Minibinder mutations against a MoaD/ThiS family protein from Saprospiraceae

Target sequence: MITIFIPTPLRRFTSDKSSVIVAARNVTEAIRQLITSHPSLSPYIYDESELIRKHVRIYLGEEDIREKQGTDTLLKDGDELSIIPAIAGGSGLVN

Starting binder, 92 residues: SKQEALALLKDTFEMHKRDAAGNFKKQKAVLKVIADDIDTVIANDELGEFSDELVAELQEFAAKFRDLAKNSDDYDEHSEAIDEAIDSFDEN

Co-folded model of the target and the binder:
């Protein structure tokens, strides 16, 4: 089981929960399970092409998955993912 | 504008610090992200509204955050460094 930590601005879409637990073998599956359970998150995580938004950083523990295998990064039981919104070019987080 | 960019950094840092409380791996991730946020805000300043002195100060904060993420597990030290940067943004 994988714990996904939800940043404050998105918790209104996860019933105010700070984390969601999913079963997944890689990051792609983890995010898919999260969106299946909480569809309102989708426009804040995925862009129009259904790719993870550039300013949405995903960390496996203390490691950015971009420095690993991206969304193909494998997960094991007890792993923790953090969704951390970064500042985008020309726009930032609201609320 | 410079004021809007610094306010965004301040609000973002406060949110990230709060979200990472009690989780040292997430604290290190947050330090790396907020350091990247500083670099992004500097790069977004296409009109050159940040003075060379402010850019250097911001870059020093980013370097400190990356060093802390690599070399420190002390949440109080991380929190104090973030607060110092926020105070600097308020003064500019």
């Amino acid at each position: 089981m994988i714990t996904i930590f939800i940043p404050t601005p998105l918790r209104r879409f996860t019933s105010d929960k700070s984390s969601v637990i999913v079963a997944a073998r890689n990051v792609t599956e983890a995010i898919r399970q999260l969106i299946t359970s909480h569809p309102s998150l989708s426009p804040y995580i995925y862009d129009e092409s259904e790719l993870i938004r550039k300013h949405v950083r995903i960390y496996l523990g203390e490691e950015d998955i971009r420095e690993k295998q991206g969304t193909d990064t494998l997960l094991k039981d007890g792993d923790e993912l953090s969704i951390i919104p970064a500042i985008a070019g020309g726009s930032g987080l609201v609320n | 504008s410079k004021q809007e960019a610094l306010a965004l950094l301040k609000d973002t840092f406060e949110m990230h610090k709060r979200d990472a409380a009690g989780n040292f791996k997430k604290q290190k991730a947050v330090l790396k992200v907020i350091a990247d946020d500083i670099d992004t805000v500097i790069a977004n300043d296409e009109l050159g509204e940040f003075s060379d002195e402010l850019v250097a100060e911001l870059q020093e904060f980013a370097a400190k955050f990356r060093d802390l993420a690599k070399n420190s597990d002390d949440y109080d030290e991380h929190s104090e460094a973030i607060d110092e940067a926020i105070d600097s943004f308020d003064e500019n």

The site centered on the target's strand residues F5, R57, Y59, I84 and P85 and the loop from A86 to G90. It was bordered by target P7, T8, P9 and R11 and by G61, E62, D64 and R66. The binder met it with helices 1 and 2.

All structures, and all verdicts on whether a mutation helped or hurt binding, were computed rather than measured. Mutations refer to the binder. Each candidate was built on and compared with the baseline, the best design up to that point.

With A29L/D37E, the complex was predicted to form much less readily. In helix 2, A29 had rested on target Y59, while D37 had lain against target A86 and I87 and hydrogen-bonded to the I87 backbone. The candidate had no reliable docked arrangement. Both side chains grew, so crowding was a possible cause.

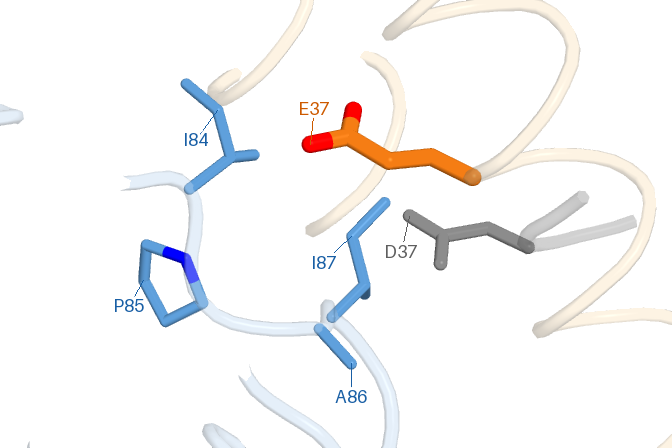
D37E beside target I84, P85, A86 and I87, with the old side chain gray, the new one orange and target residues blue. Each close-up shows one of several predicted models, with close polar atoms joined by dashes; some don't hold up in repeat predictions, and the text doesn't count them.

According to the model, L9M/N92Q increased binding, and it became the baseline. Position 9 in helix 1 only grazed target I87 as either leucine or methionine, and position 92 at the chain's end made no lasting contact. The contacts did not explain the gain.

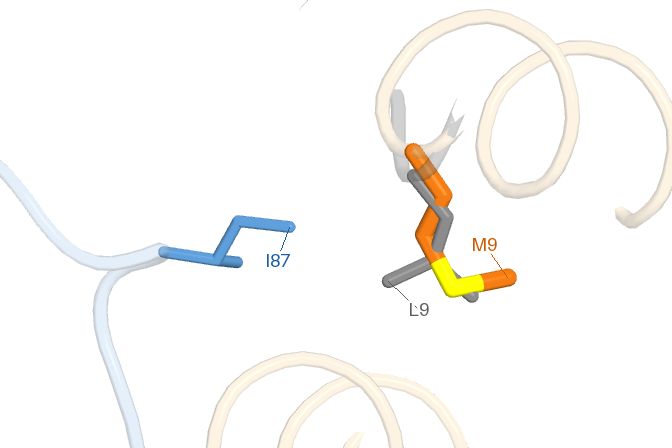
L9M beside target I87.

The candidate carrying F24L/S88W outperformed the baseline in predicted binding and replaced it. Neither position 24 in helix 2 nor position 88 in helix 4 touched the target consistently, before or after. Any benefit was presumably indirect, perhaps through the binder's own packing.

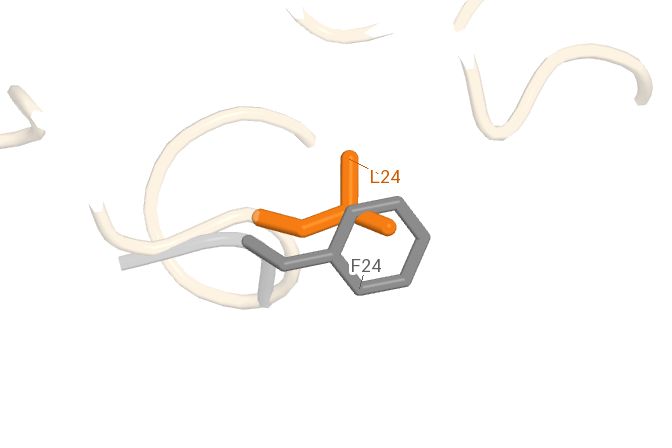
F24L, with no target residue near enough to draw.

With L8Y/K25R/A29I present, the binder's hold was expected to loosen greatly. L8 in helix 1 had touched target I87 and V94, K25 in helix 2 had lain against target G61, and A29 against target Y59. The model could not place this candidate confidently. Branched isoleucine may have fitted poorly where alanine sat, though the other mutations could have contributed.

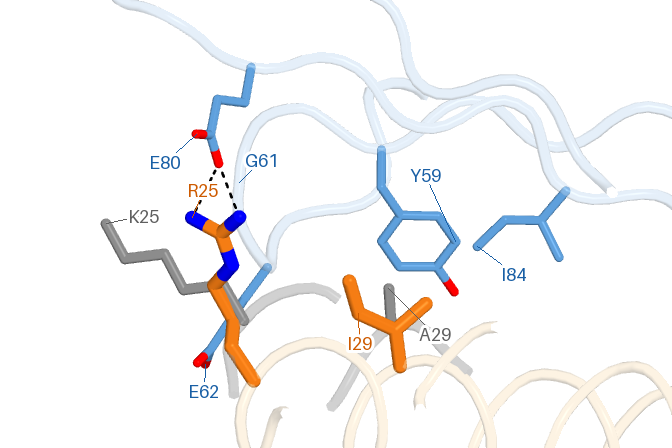
A29I and K25R near target Y59, G61, E62, E80 and I84.

For V33T/D37S, the prediction was a complex that formed less readily. V33 in helix 2 had nestled among target R57, Y59, I84 and A86. Threonine kept I84 and A86 and hydrogen-bonded to Y59, but no longer packed against R57 or Y59. S37 retained the bond to the target's I87 backbone while losing A86, and binder K28 lost its salt bridge to target E62. A hydroxyl may have been a poor trade for a methyl in valine's largely nonpolar niche.

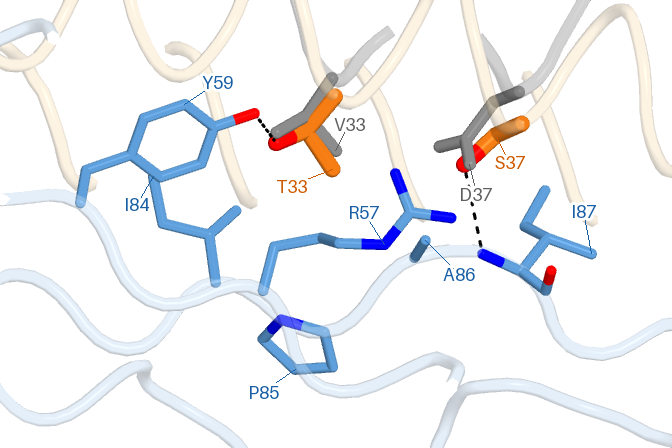
V33T and D37S near target R57, Y59 and I84 through I87.

The model indicated that M15F/A29S sharply decreased binding. M15 in helix 1 had covered target P9, and A29 had met the ring of target Y59. No dependable complex emerged. Phenylalanine is stiffer than methionine, and serine is more polar and less helix-friendly than alanine, so either could have been responsible.

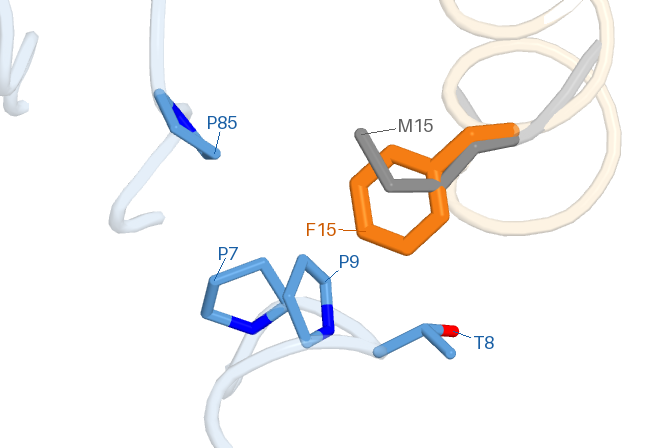
M15F, laid onto the earlier design's pose, near target P7, T8, P9 and P85.

The L8M/V33W candidate fell far short of the baseline in predicted binding. L8's contacts with target I87 and V94 and V33's with target R57, Y59, I84 and A86 gave way to an uncertain placement. Tryptophan was probably too large for the space valine filled, although it was not tested alone.

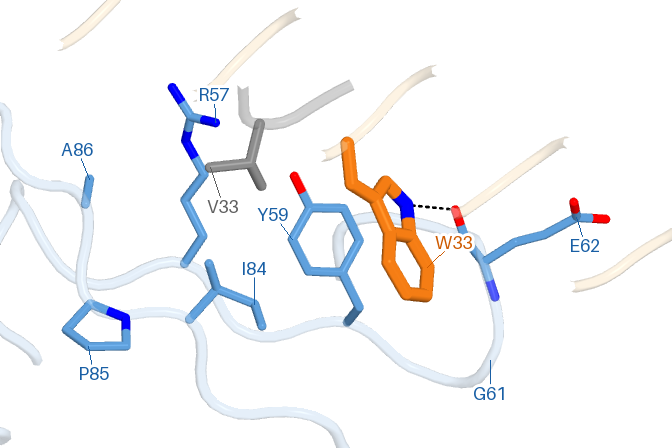
V33W among target R57, Y59, E62, I84 and A86.

Given D19E/K25E/A29L, the modelled hold became much looser. D19 in helix 1 had hydrogen-bonded to both the side chain and backbone of target T8 and formed a salt bridge with target R11. K25 and A29 had touched target G61 and Y59. The binder no longer docked convincingly. Glutamate's extra carbon may have misaligned the bonds at 19, while E25 brought negative charge toward an acidic edge of the target.

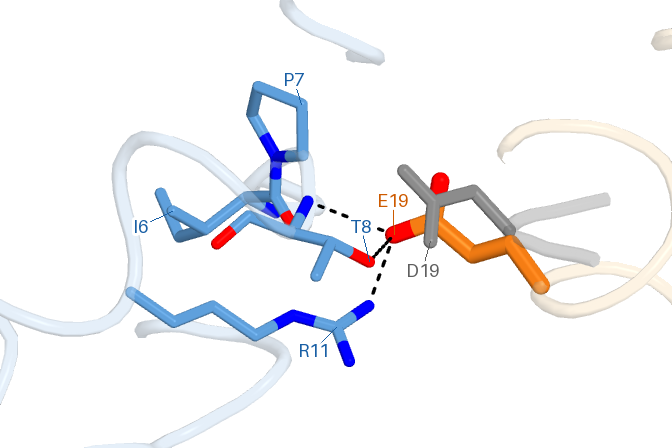
D19E near target I6, P7, T8 and R11.

When the binder took D37S/L47E/A85I, the complex was predicted to form more readily, and these mutations were carried forward. S37 gave up contact with target A86 but kept the packing and backbone hydrogen bond with target I87, so that bond did not need a charge. Loop position 47 and helix 4 position 85 stayed clear of the target. Binder M9 gained contact with target I87 and binder D36 with target R57, while binder T40 drew back from I87. No single mutation could be credited, but the result pointed toward V33T as the liability in V33T/D37S.

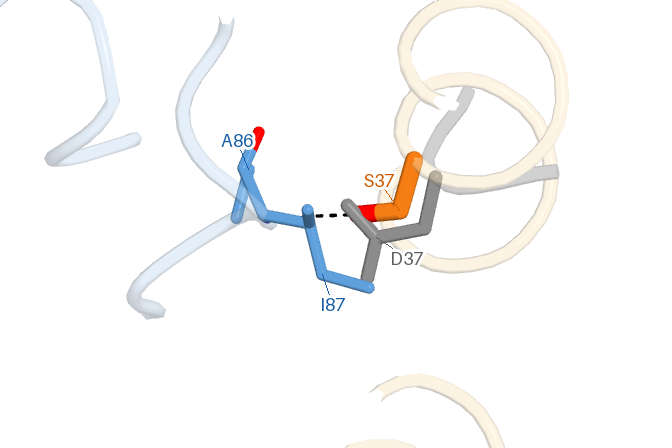
D37S beside target A86 and I87.

By the model's estimate, K32E/V41I greatly reduced binding. In helix 2, K32 had lain along target Y59 and hydrogen-bonded to the backbone of target E62, while V41 had touched target I87. The candidate's position on the target was unresolved. Glutamate cannot donate lysine's hydrogen bond and might have been repelled by E62, though the added bulk at 41 could also have mattered.

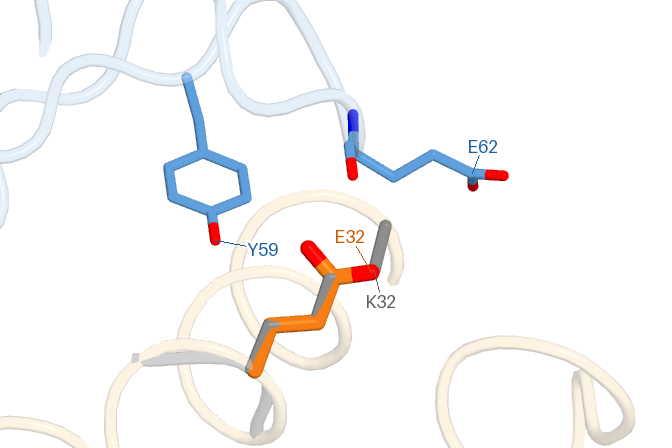
K32E, laid onto the earlier design's pose, near target Y59 and E62.

The binder bearing K28R/A29S/D36K trailed the baseline badly in predicted binding. In helix 2, K28 had paired with target E62, A29 had touched target Y59, and D36 had formed salt bridges with target R57 and R66 despite the nearby acid D64. No trustworthy complex was found. Lysine facing those arginines was a likely source of repulsion, with A29S another suspect.

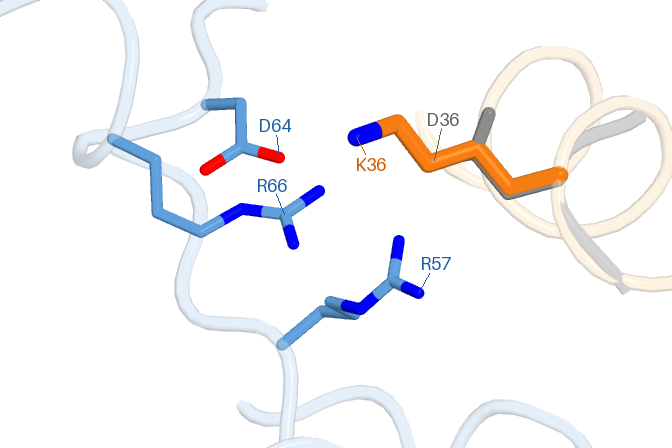
D36K, laid onto the earlier design's pose, near target R57, D64 and R66.

With L8Y/V33T in place, the predicted hold loosened. Y8 touched target I87 as leucine had. T33 again exchanged packing on target R57 and Y59 for hydrogen bonding to Y59. Binder H16 gained contact with target I84, and the backbone of binder A29 bonded to target Y59. Both V33T candidates had lost ground, suggesting that nonpolar fit was worth more here than added hydrogen bonds.

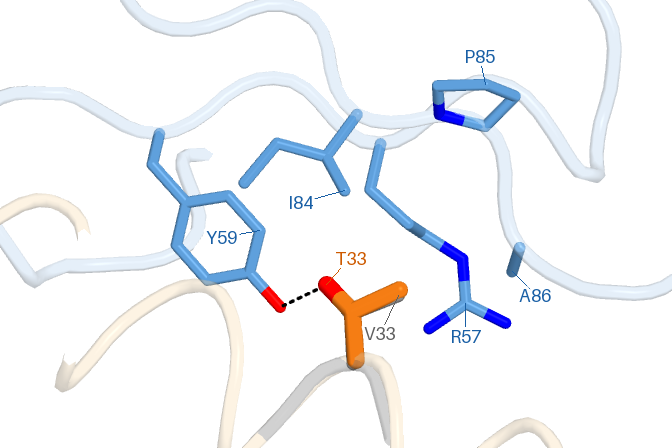
V33T near target R57, Y59, I84, P85 and A86.

M9S/A29V was expected to make the complex form far less readily. Serine scarcely reached target I87, on which M9 had rested, and V29 touched target E62 as well as Y59. Binder M15 and T40 picked up target P85 and I87, respectively, but binder L8 lost I87, H16 lost its packing on P85, and K28 lost its packing on E62. This rearrangement suggested that valine's bulk, the shorter residue at 9, or both had shifted the helices.

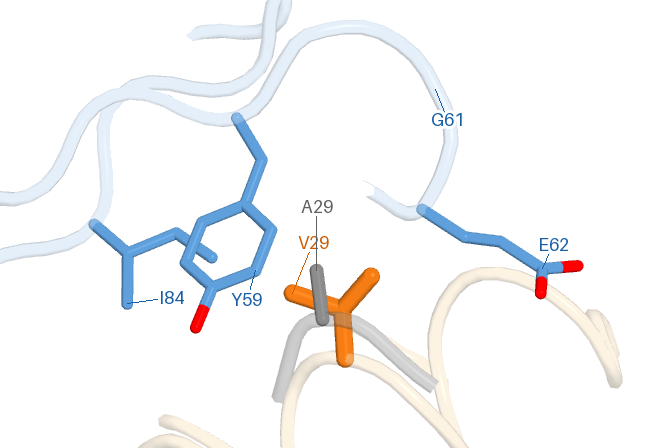
A29V near target Y59, G61, E62 and I84.

In the model, D19E/S37V decreased binding steeply. D19 had engaged target T8 and R11, and S37 had bonded to the target's I87 backbone. The candidate could not be docked with confidence. Valine lacks serine's hydroxyl, and glutamate kept the charge at 19 but changed its reach, so both polar anchors may have been disturbed.

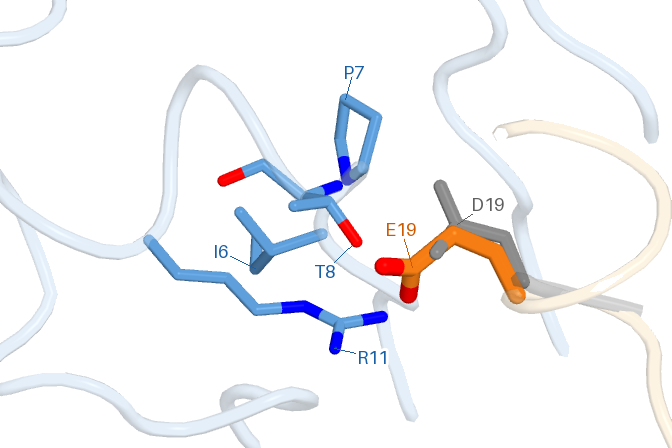
D19E, laid onto the earlier design's pose, near target I6, P7, T8 and R11.

The K28R/T40W candidate underperformed the baseline in predicted binding. R28 preserved lysine's packing and salt bridge with target E62. In helix 2, W40 lay against target I87, A88 and G89, which threonine had only brushed, but binder V41 lost I87 and binder D36 lost its packing on target R57. The large ring may have made its contacts at its neighbors' expense.

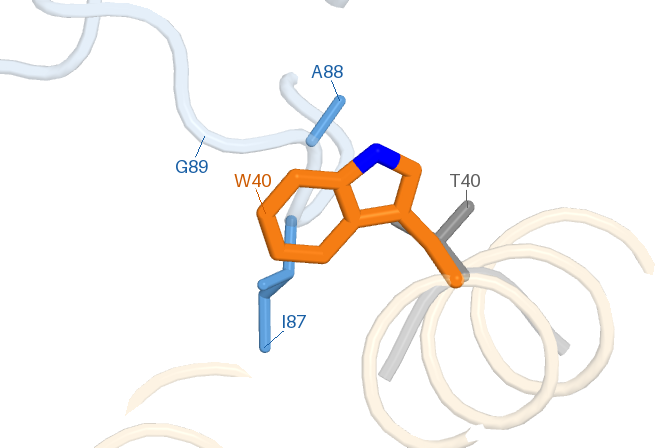
T40W beside target I87, A88 and G89.

With M9L/N44G/I86L, the binder's grip was predicted to slacken. L9 still touched target I87, and binder position 86 in helix 4 remained away from the interface. Glycine at 44 gave up asparagine's contact with target G89 and may also have destabilized the end of helix 2, although its effect was not isolated.

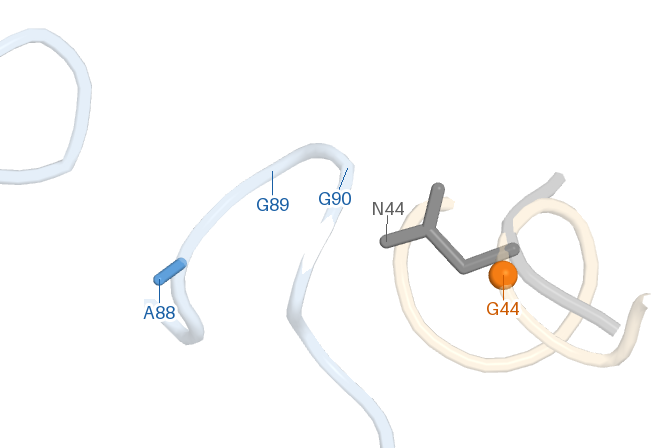
N44G near target A88, G89 and G90.

After M9K/H16N, the modelled complex formed less readily. K9 still reached target I87. In helix 1, N16 kept histidine's hydrogen bond to the backbone of target P85 but not its packing on that proline, which binder M15 now touched. Binder L8 and T12 lost target I87, and binder D36 lost its packing on target R57. Removing the ring, or placing a charge beside I87, may have unsettled helix 1.

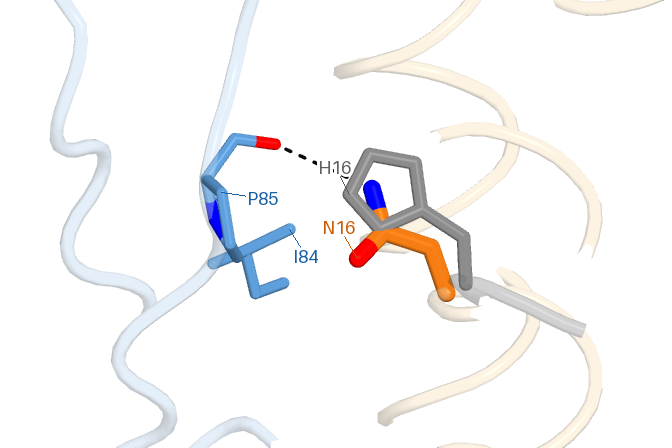
H16N beside target I84 and P85.

The best design overall combined L9M/F24L/D37S/L47E/A85I/S88W/N92Q. It was predicted to bind far better than the starting binder, with a confidently modelled interface.

Final sequence: SKQEALALMKDTFEMHKRDAAGNLKKQKAVLKVIADSIDTVIANDEEGEFSDELVAELQEFAAKFRDLAKNSDDYDEHSEAIDEIIDWFDEQ

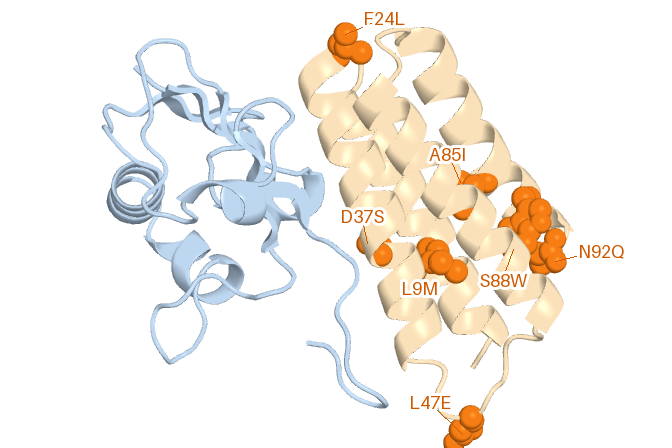
The final complex, with the target pale blue, the binder pale orange and side chains that differ from the start as orange spheres.

Because mutations came in groups, the preferences at individual positions were inferences. The predictions favored a close nonpolar fit at the center, with binder A29 against target Y59 and binder V33 among target R57, Y59, I84 and A86. Every candidate that replaced A29 fared far worse, and neither threonine nor tryptophan appeared to suit 33. Target I87 was best surrounded by binder L8, M9, T12 and V41, with a small hydrogen-bonding residue such as serine at 37. Binder M15 covered target P9, H16 offered target P85 both a ring and a hydrogen bond, and N44 reached target G89.

Around that center, the predictions favored aspartate at binder 19 for target T8 and R11, an acid at 36 for target R57 and R66, and basic residues at 28 and 32 toward target E62. They argued against reversing the charges at 25, 32 or 36, lengthening D19, adding bulk at 29, 33 or 40, or putting glycine at 44. The predicted gains came with the central contacts left intact and with most mutations lying away from the interface.